Scientist: The surface our nanobody covers on the terminase large subunit spans helices, loops and a short strand.

The target is MNEWLDDVDIARYEDLYKTNPRRARIVCDGDWGVAEGLVFDNFEVKEFDWLKVFKRTQEKAHGSDFGFTHDPTTLISTVVDIKNKELWIYDEHYEKGMLTDEIYQMYVDKGYKDALIVADSAEKRLIAEIKRKGIPNIKPSIKGQGSIMQGVQFIQGFKIYVHPTCVHTIEELNTYTFDQDKEGNWLNQPIDRNNHLLDGLRYSLERFHLPHKQTKTNVRKNISTIKSMGL

The starting nanobody, numbered sequentially along its chain, is QGQLVESGGGLVQPGGSLRLSCADAGDLFSFRFMAWYRQAPGKERELVARITNIGKTKYADFVKGRFTISRDNAKSTLYLQMNSLKPEDTAMYYCARLFRISENTWLPYWGQGTRVTVSA

Modelled complex:
Amino acid sequence: MNEWLDDVDIARYEDLYKTNPRRARIVCDGDWGVAEGLVFDNFEVKEFDWLKVFKRTQEKAHGSDFGFTHDPTTLISTVVDIKNKELWIYDEHYEKGMLTDEIYQMYVDKGYKDALIVADSAEKRLIAEIKRKGIPNIKPSIKGQGSIMQGVQFIQGFKIYVHPTCVHTIEELNTYTFDQDKEGNWLNQPIDRNNHLLDGLRYSLERFHLPHKQTKTNVRKNISTIKSMGL
Amino acid sequence: QGQLVESGGGLVQPGGSLRLSCADAGDLFSFRFMAWYRQAPGKERELVARITNIGKTKYADFVKGRFTISRDNAKSTLYLQMNSLKPEDTAMYYCARLFRISENTWLPYWGQGTRVTVSA
């Protein structure tokens, strides 16, 4: 039942974008044209050939978030242009109730069997199962103190281009806000919903901004000093 | 996601009032910009009013204080209170979800509409 509604919603969004008269659009300027509290507000929906962008940048990123009954399993695929600070989101998957074999098959069907895929580290058993089935480069995201806002702030430095077929990503970009207190003040943390594709995006970009972790060799050289810090 | 269902249209005399309602069956109502559009016979669909996710409003110039857009996030319902109605307000009225596609451009996703007729 939900897949039927999702399919209808996807067709409506693509049709809306391509067939909607330009004169019916709201062209918003000034204060009212900016959605208040959006975590990522520097984005544009446009058609593009991701292969042409990829030939120029030579960088892609794939991220996944896993769910089942109440939350979708997601994949988001992006061509990354670090030099020009651009993210070109060209592919997505968004589906509830996916079993392990179905997730594996989805990666294969999209041609991502050998791709680096960074997925939610809370699901390490599922990651291991998918890797065993034949996705050798799926890896867990890095857990760390403050990592959500660090990843958010990194993404906020980019212009985001989204292919019109990525309808769920567009929905999340439109609805992913910072949290508010009871008095309506914006808090410095995002809401914990409307984020399944955007969390995947954050995971997929960790290698571009997170520091190299200290090796065990380096730790042993500095044991007397570093152990006292408790980090 | 789900449908937008407008209601509350009807026949009314000039100077009368109507309240339109729009039930949003989708599950992200409180995060969305919403709007009312109208389409008179033989004319293009035009924006009447829009309301942001936090309740800020804007109105087309022809409204001139006669209409009030509002939302009830607990009920996932959008309203248009229409007062001092004129014959030129006769149109099909559409509820819309607004989707931002760039800094200055929003696309509407419309419901089925409800008819308003203002005549003596």

Colleague: All three CDRs and some framework residues meet that surface. Every structure and binding effect we discuss is computed, not measured.

Scientist: What would you expect Ile101Lys/Pro108Asp to do to binding?

Colleague: Probably weaken it. In CDR3, Ile101 rests against target Tyr17 and Val45, pairing backbones with the latter, while binder Pro108 grazes target Leu16 and Ala24. Charges may suit these surroundings poorly, but the variant has no reliable placement.

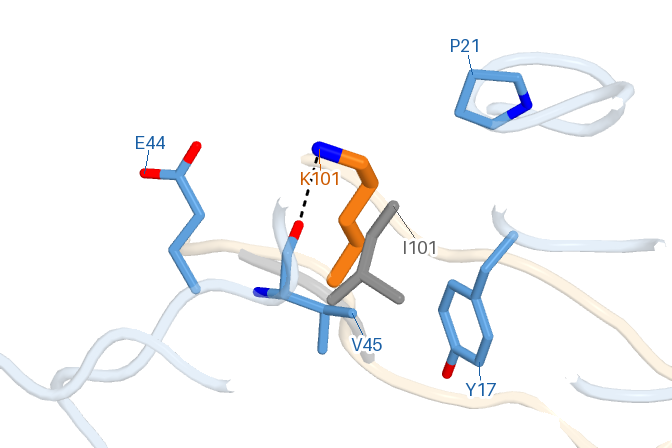
Ile101Lys near target Tyr17 and Val45, with the old side chain gray, the new orange and target residues blue. Dashes in these pictures mark polar contacts in a single prediction; some don't hold up in repeat predictions, and the text doesn't count them.

Scientist: Would Ile101Asn alone be an upgrade?

Colleague: No, a predicted downgrade, with no dependable pose. Asparagine is uncharged but polar, which suggests that target Tyr17 and Val45 prefer a hydrophobic neighbor.

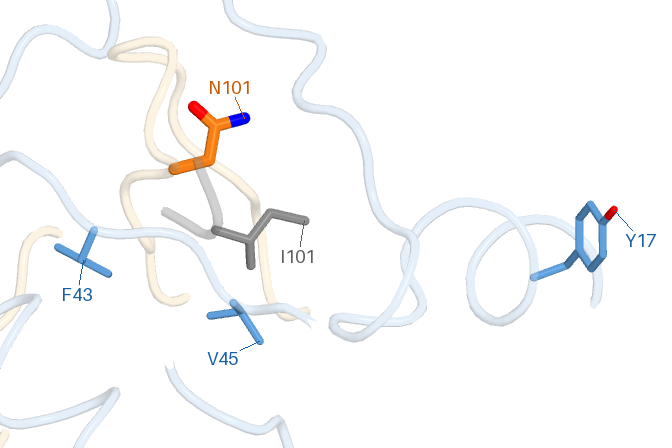
Ile101Asn near target Tyr17, Phe43 and Val45.

Scientist: Does Ile54Phe/Pro108Leu damage binding?

Colleague: It does, in the prediction. CDR2's Ile54 lies against target Glu36 and Trp186. Both changes add bulk, and losing proline frees the CDR3 backbone, but without a trustworthy pose neither can be blamed.

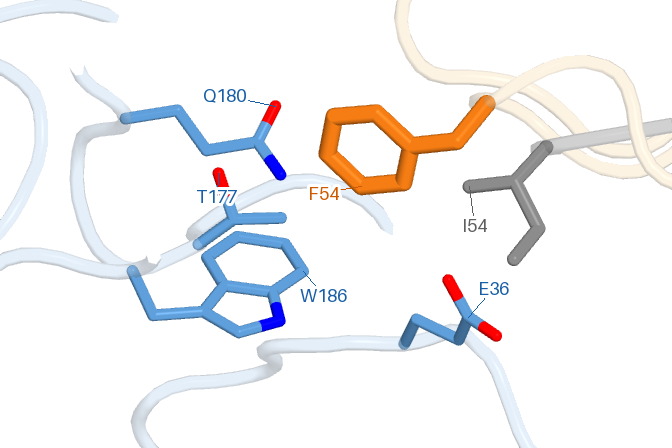
Ile54Phe near target Glu36 and Trp186.

Scientist: Should Ile101Asn/Ser102Arg leave binding intact, or change it?

Colleague: Expect a change for the worse. Binder Ser102 touches target Glu44, which arginine might attract, but the pose is uncertain, and the pair includes the asparagine that is unfavorable alone.

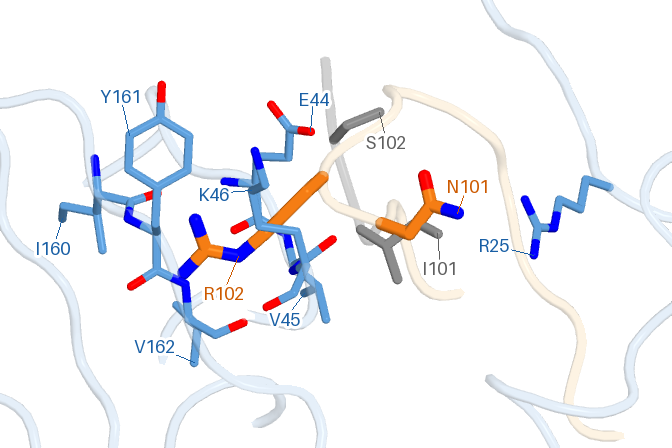
Ile101Asn/Ser102Arg laid onto the earlier pose, near target Glu44 and Val45.

Scientist: What might Ser102Tyr/Asn104Lys do to binding?

Colleague: Probably weaken it. Binder Asn104 shares a backbone hydrogen bond with target Cys28. Two larger side chains could disturb this stretch of CDR3, though their contacts are unresolved.

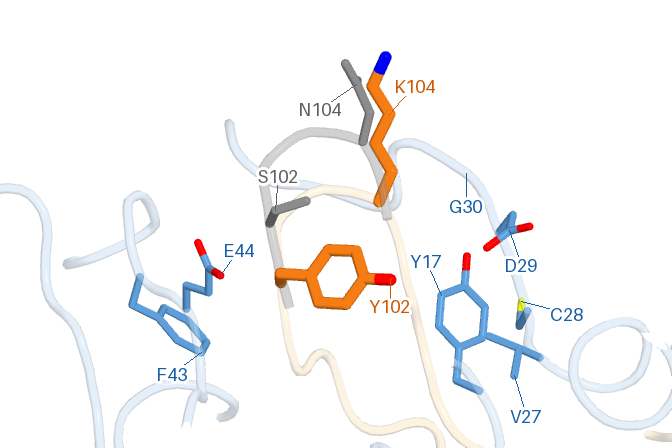
Ser102Tyr/Asn104Lys near target Cys28 and Glu44.

Scientist: Suppose someone swaps in Trp106Tyr. Is that an upgrade?

Colleague: Yes, a predicted upgrade, and it becomes the working design. This CDR3 residue keeps its backbone bond to target Ile26 and its packing against Cys28, while trading contact with target Ala35 for a hydrogen bond to the Gly33 backbone. A smaller ring with a hydroxyl may fit that loop better.

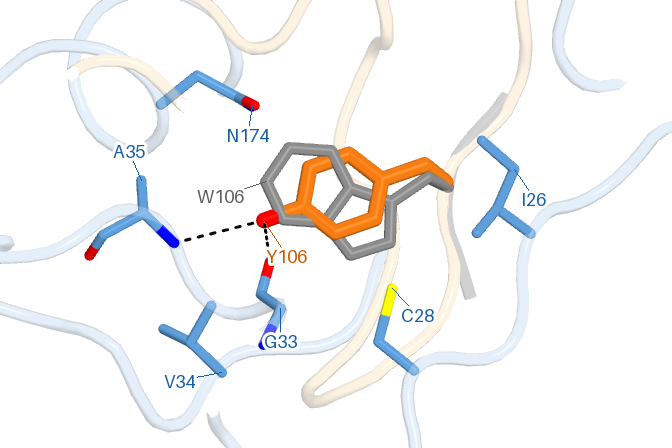
Trp106Tyr near target Ile26, Cys28 and Gly33.

Scientist: Assess whether Leu98Gln/Phe99Leu damages binding.

Colleague: It doesn't; predicted binding is about level, and the pair is not kept. In CDR3, position 98 loses target Ile26, and position 99 exchanges target Tyr13 for Asn174 while retaining Ile170. The pose shifts, with gains and losses elsewhere that may cancel.

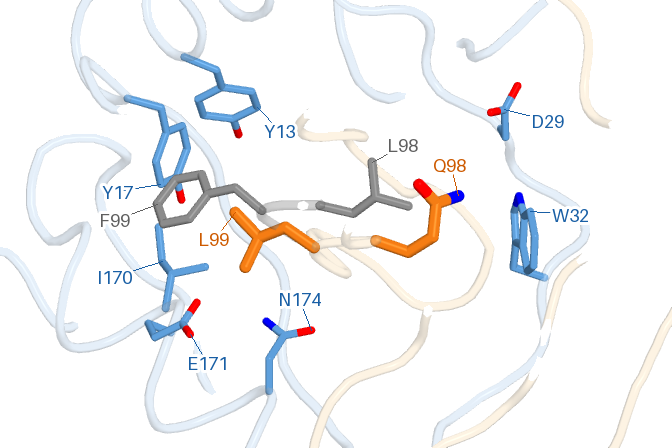
Leu98Gln/Phe99Leu near target Tyr13, Ile170 and Asn174.

Scientist: Should I expect Arg32Tyr/Ile101Val to alter binding?

Colleague: For the better, as computed, and both carry forward. CDR1's position 32 gives up a salt bridge with target Glu171 to lie against Asn174 and Thr175. Binder Val101 loses target Tyr17 but stays hydrophobic, keeping both the packing and the backbone bond with Val45. Either change could account for the gain.

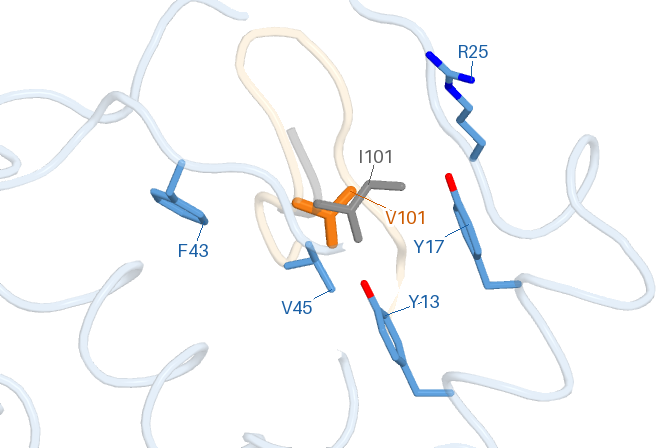
Ile101Val near target Tyr17 and Val45.

Scientist: How would Tyr106Phe/Pro108Phe affect binding?

Colleague: Probably weaken it greatly. Binder Phe106 lacks the hydroxyl and packs against target Trp32 instead of Cys28, though its backbone bond survives. Binder Phe108 only brushes target Ala24, where proline sits snugly, and binder Leu107 loses target Arg25. The loop may be seated less well.

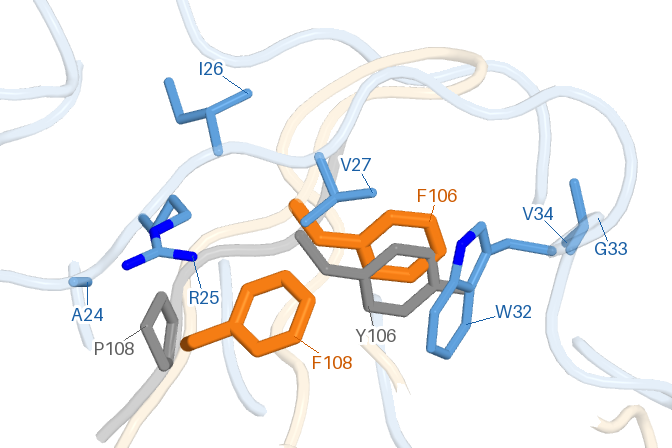
Tyr106Phe/Pro108Phe near target Ala24, Ile26 and Trp32.

Scientist: Would Tyr106Gln/Tyr109Ser be an upgrade?

Colleague: No, a large predicted downgrade, without a credible pose. Binder Tyr109 has no consistent target contact in the working design, so I suspect the lost ring against target Cys28, but this trial cannot separate the two.

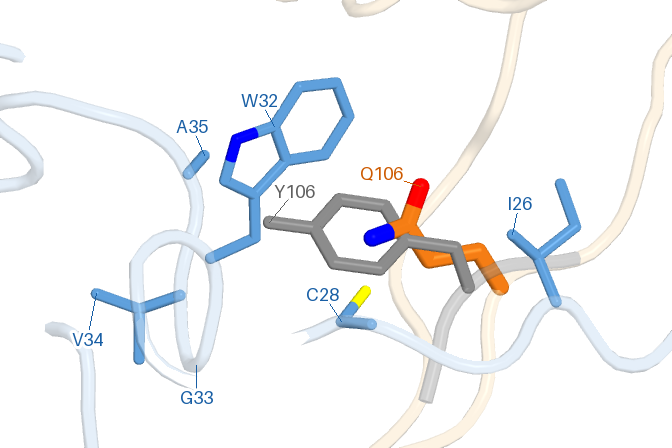
Tyr106Gln near target Ile26 and Cys28.

Scientist: Does Arg50Lys/Glu103Arg harm binding?

Colleague: It doesn't; modelled binding improves, and both join the working design. CDR2's Lys50 stays against target Trp32 but loses arginine's hydrogen bond to the Asp31 backbone. In CDR3, Arg103 replaces a barely engaged glutamate and hydrogen-bonds to target Asn42. A positive charge plausibly suits nearby target Asp41, although neither change is tested alone.

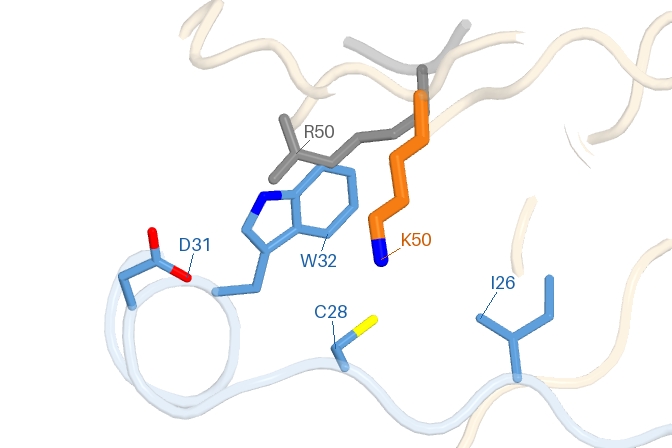
Arg50Lys near target Asp31 and Trp32.

Scientist: Would Ile54Tyr leave binding intact, or change it?

Colleague: The prediction is a change for the worse. The side chain moves from target Trp186 to Glu36. Binder Asn53 loses its hydrogen bond to the target Glu36 backbone, and binder Lys58 its salt bridge with target Asp29. A ring here may unsettle CDR2, which would also fit the phenylalanine trial.

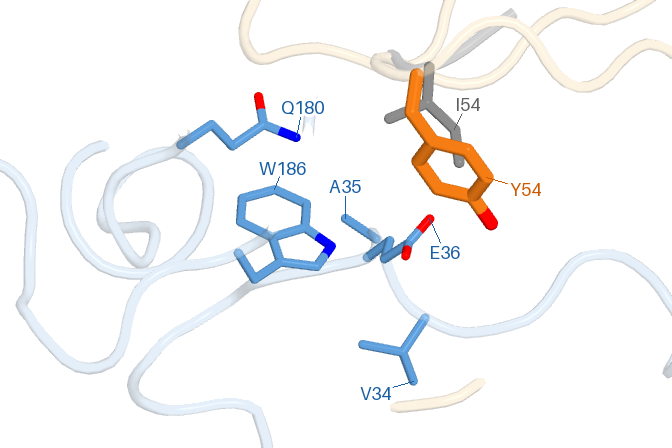
Ile54Tyr near target Glu36 and Trp186.

Scientist: What do you expect from Leu28His/Arg100Trp?

Colleague: Probably much weaker binding. CDR3's Arg100 lies along target Leu38, Asp41 and Phe43 and hydrogen-bonds to the Asp41 backbone. Tryptophan keeps the backbone bond to target Asn174 but turns toward Gly33, Val34 and Ala35, and the pose shifts. In CDR1, His28 merely skims target Glu171, where leucine packs. Either loss could matter.

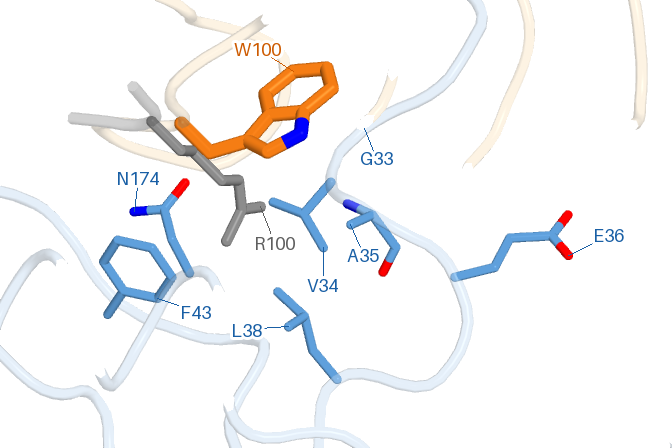
Arg100Trp near target Val34, Leu38 and Phe43.

Scientist: Suppose Phe99Ile/Asn104Gly goes in. Is that an upgrade?

Colleague: Yes, a computed upgrade, and both are kept. Binder Ile99 retains target Tyr13 and exchanges Ile170 for Leu16, perhaps a better match for a branched hydrophobic side chain. Binder Gly104 preserves the backbone bond to target Cys28, which needs no side chain. Their separate contributions are unknown.

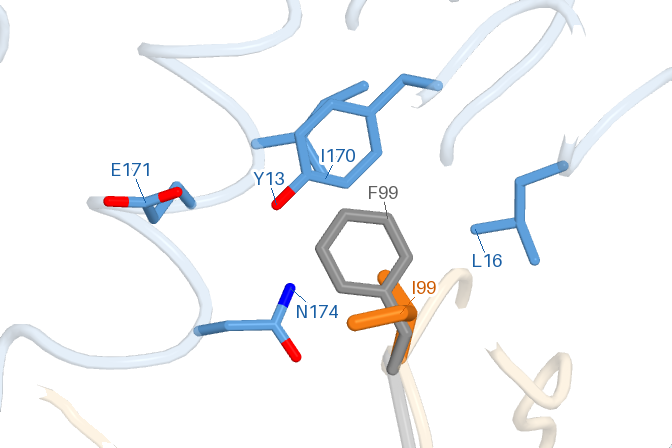
Phe99Ile near target Tyr13, Leu16 and Ile170.

Scientist: Assess whether Arg100Lys/Ser102Pro damages binding.

Colleague: It does; predicted binding suffers badly, and no clear pose emerges. Lysine keeps the charge but lacks arginine's broad hydrogen-bonding tip, while proline may strain the backbone beside binder Val101's pairing with target Val45.

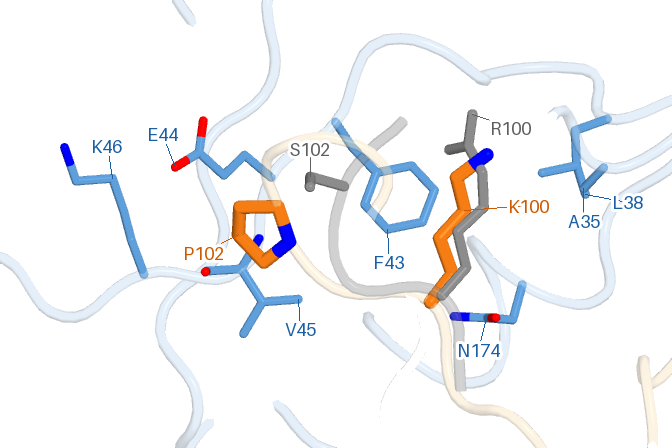
Arg100Lys/Ser102Pro laid onto the earlier pose, near target Leu38, Phe43 and Glu44.

Scientist: Should Phe31Gly/Ser102Thr leave binding intact, or change it?

Colleague: Expect it to be far worse. CDR1's Phe31 sits against target Thr175, Ile191 and Arg193, and glycine gives up nearly all of that. Binder Thr102 still meets target Glu44, so the missing ring is the likelier cause, though other contacts also change.

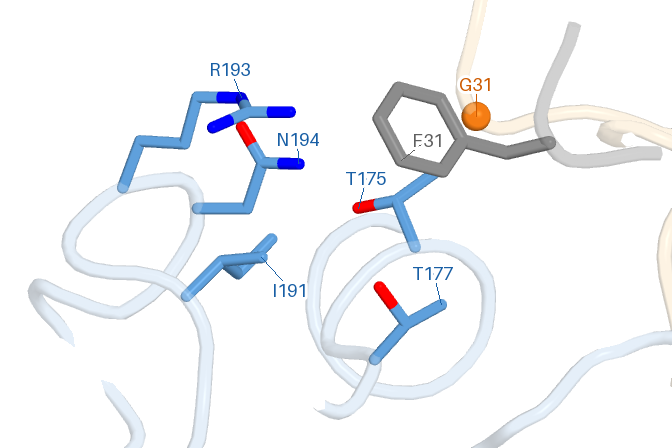
Phe31Gly near target Thr175, Ile191 and Arg193.

Scientist: What would Lys58His/Tyr106Val do to binding?

Colleague: Probably weaken it. CDR2's position 58 hardly reaches target Asp29 either way. Binder Val106 touches target Ile26 and Cys28 but loses the hydrogen bonds tyrosine now makes to the Ile26 and Ala35 backbones, which may explain the decline.

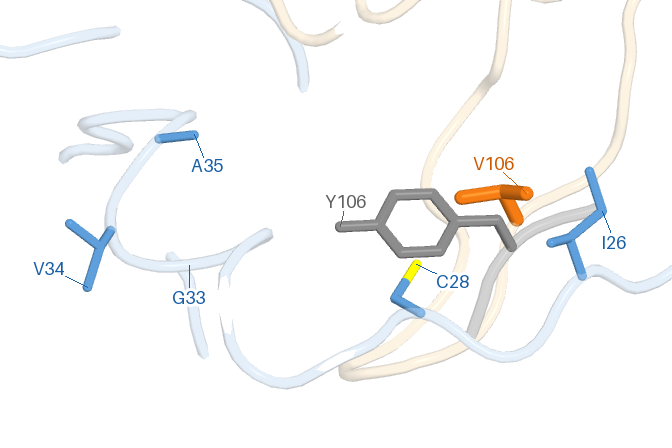
Tyr106Val near target Ile26, Cys28 and Ala35.

Scientist: Which design comes out best overall?

Colleague: The one carrying Arg32Tyr/Arg50Lys/Phe99Ile/Ile101Val/Glu103Arg/Asn104Gly/Trp106Tyr. It is predicted to bind far better than the start, with a confidently modelled interface.

Its sequence is QGQLVESGGGLVQPGGSLRLSCADAGDLFSFYFMAWYRQAPGKERELVAKITNIGKTKYADFVKGRFTISRDNAKSTLYLQMNSLKPEDTAMYYCARLIRVSRGTYLPYWGQGTRVTVSA

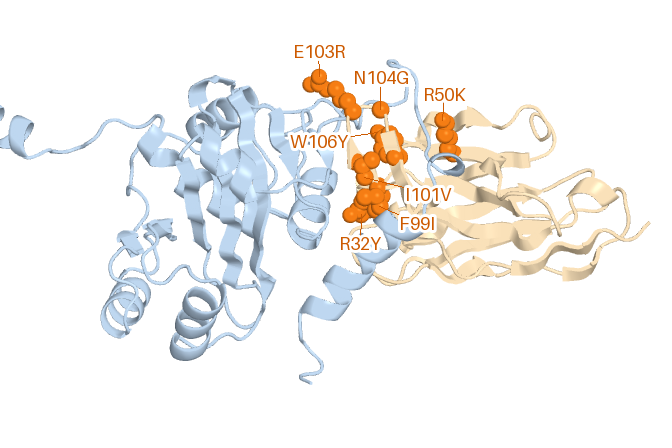
The final complex, with the target pale blue, the binder pale orange and changed side chains as orange spheres.

Scientist: So what does this target want from a binder?

Colleague: The predictions favor a CDR3 whose backbone bonds to target Val45, Cys28 and Ile26 through binder positions 101, 104 and 106. They favor a compact hydrophobic residue at 101 and tyrosine at 106, while glycine suffices at 104. In the best design, binder Ile99 meets target Tyr13 and Leu16, binder Arg100 lies along target Leu38 and Phe43, and binder Arg103 forms a salt bridge with target Asp41. Outside CDR3, aromatic rings at binder 31 and 32 cover target Thr175, and binder Lys50 rests on target Trp32.

On the binder, the predictions argue against polar residues at 101 and aromatic rings at 54. They also discourage replacing Phe31, Arg100, Ser102, Tyr106 or Pro108, although that evidence comes only from paired changes.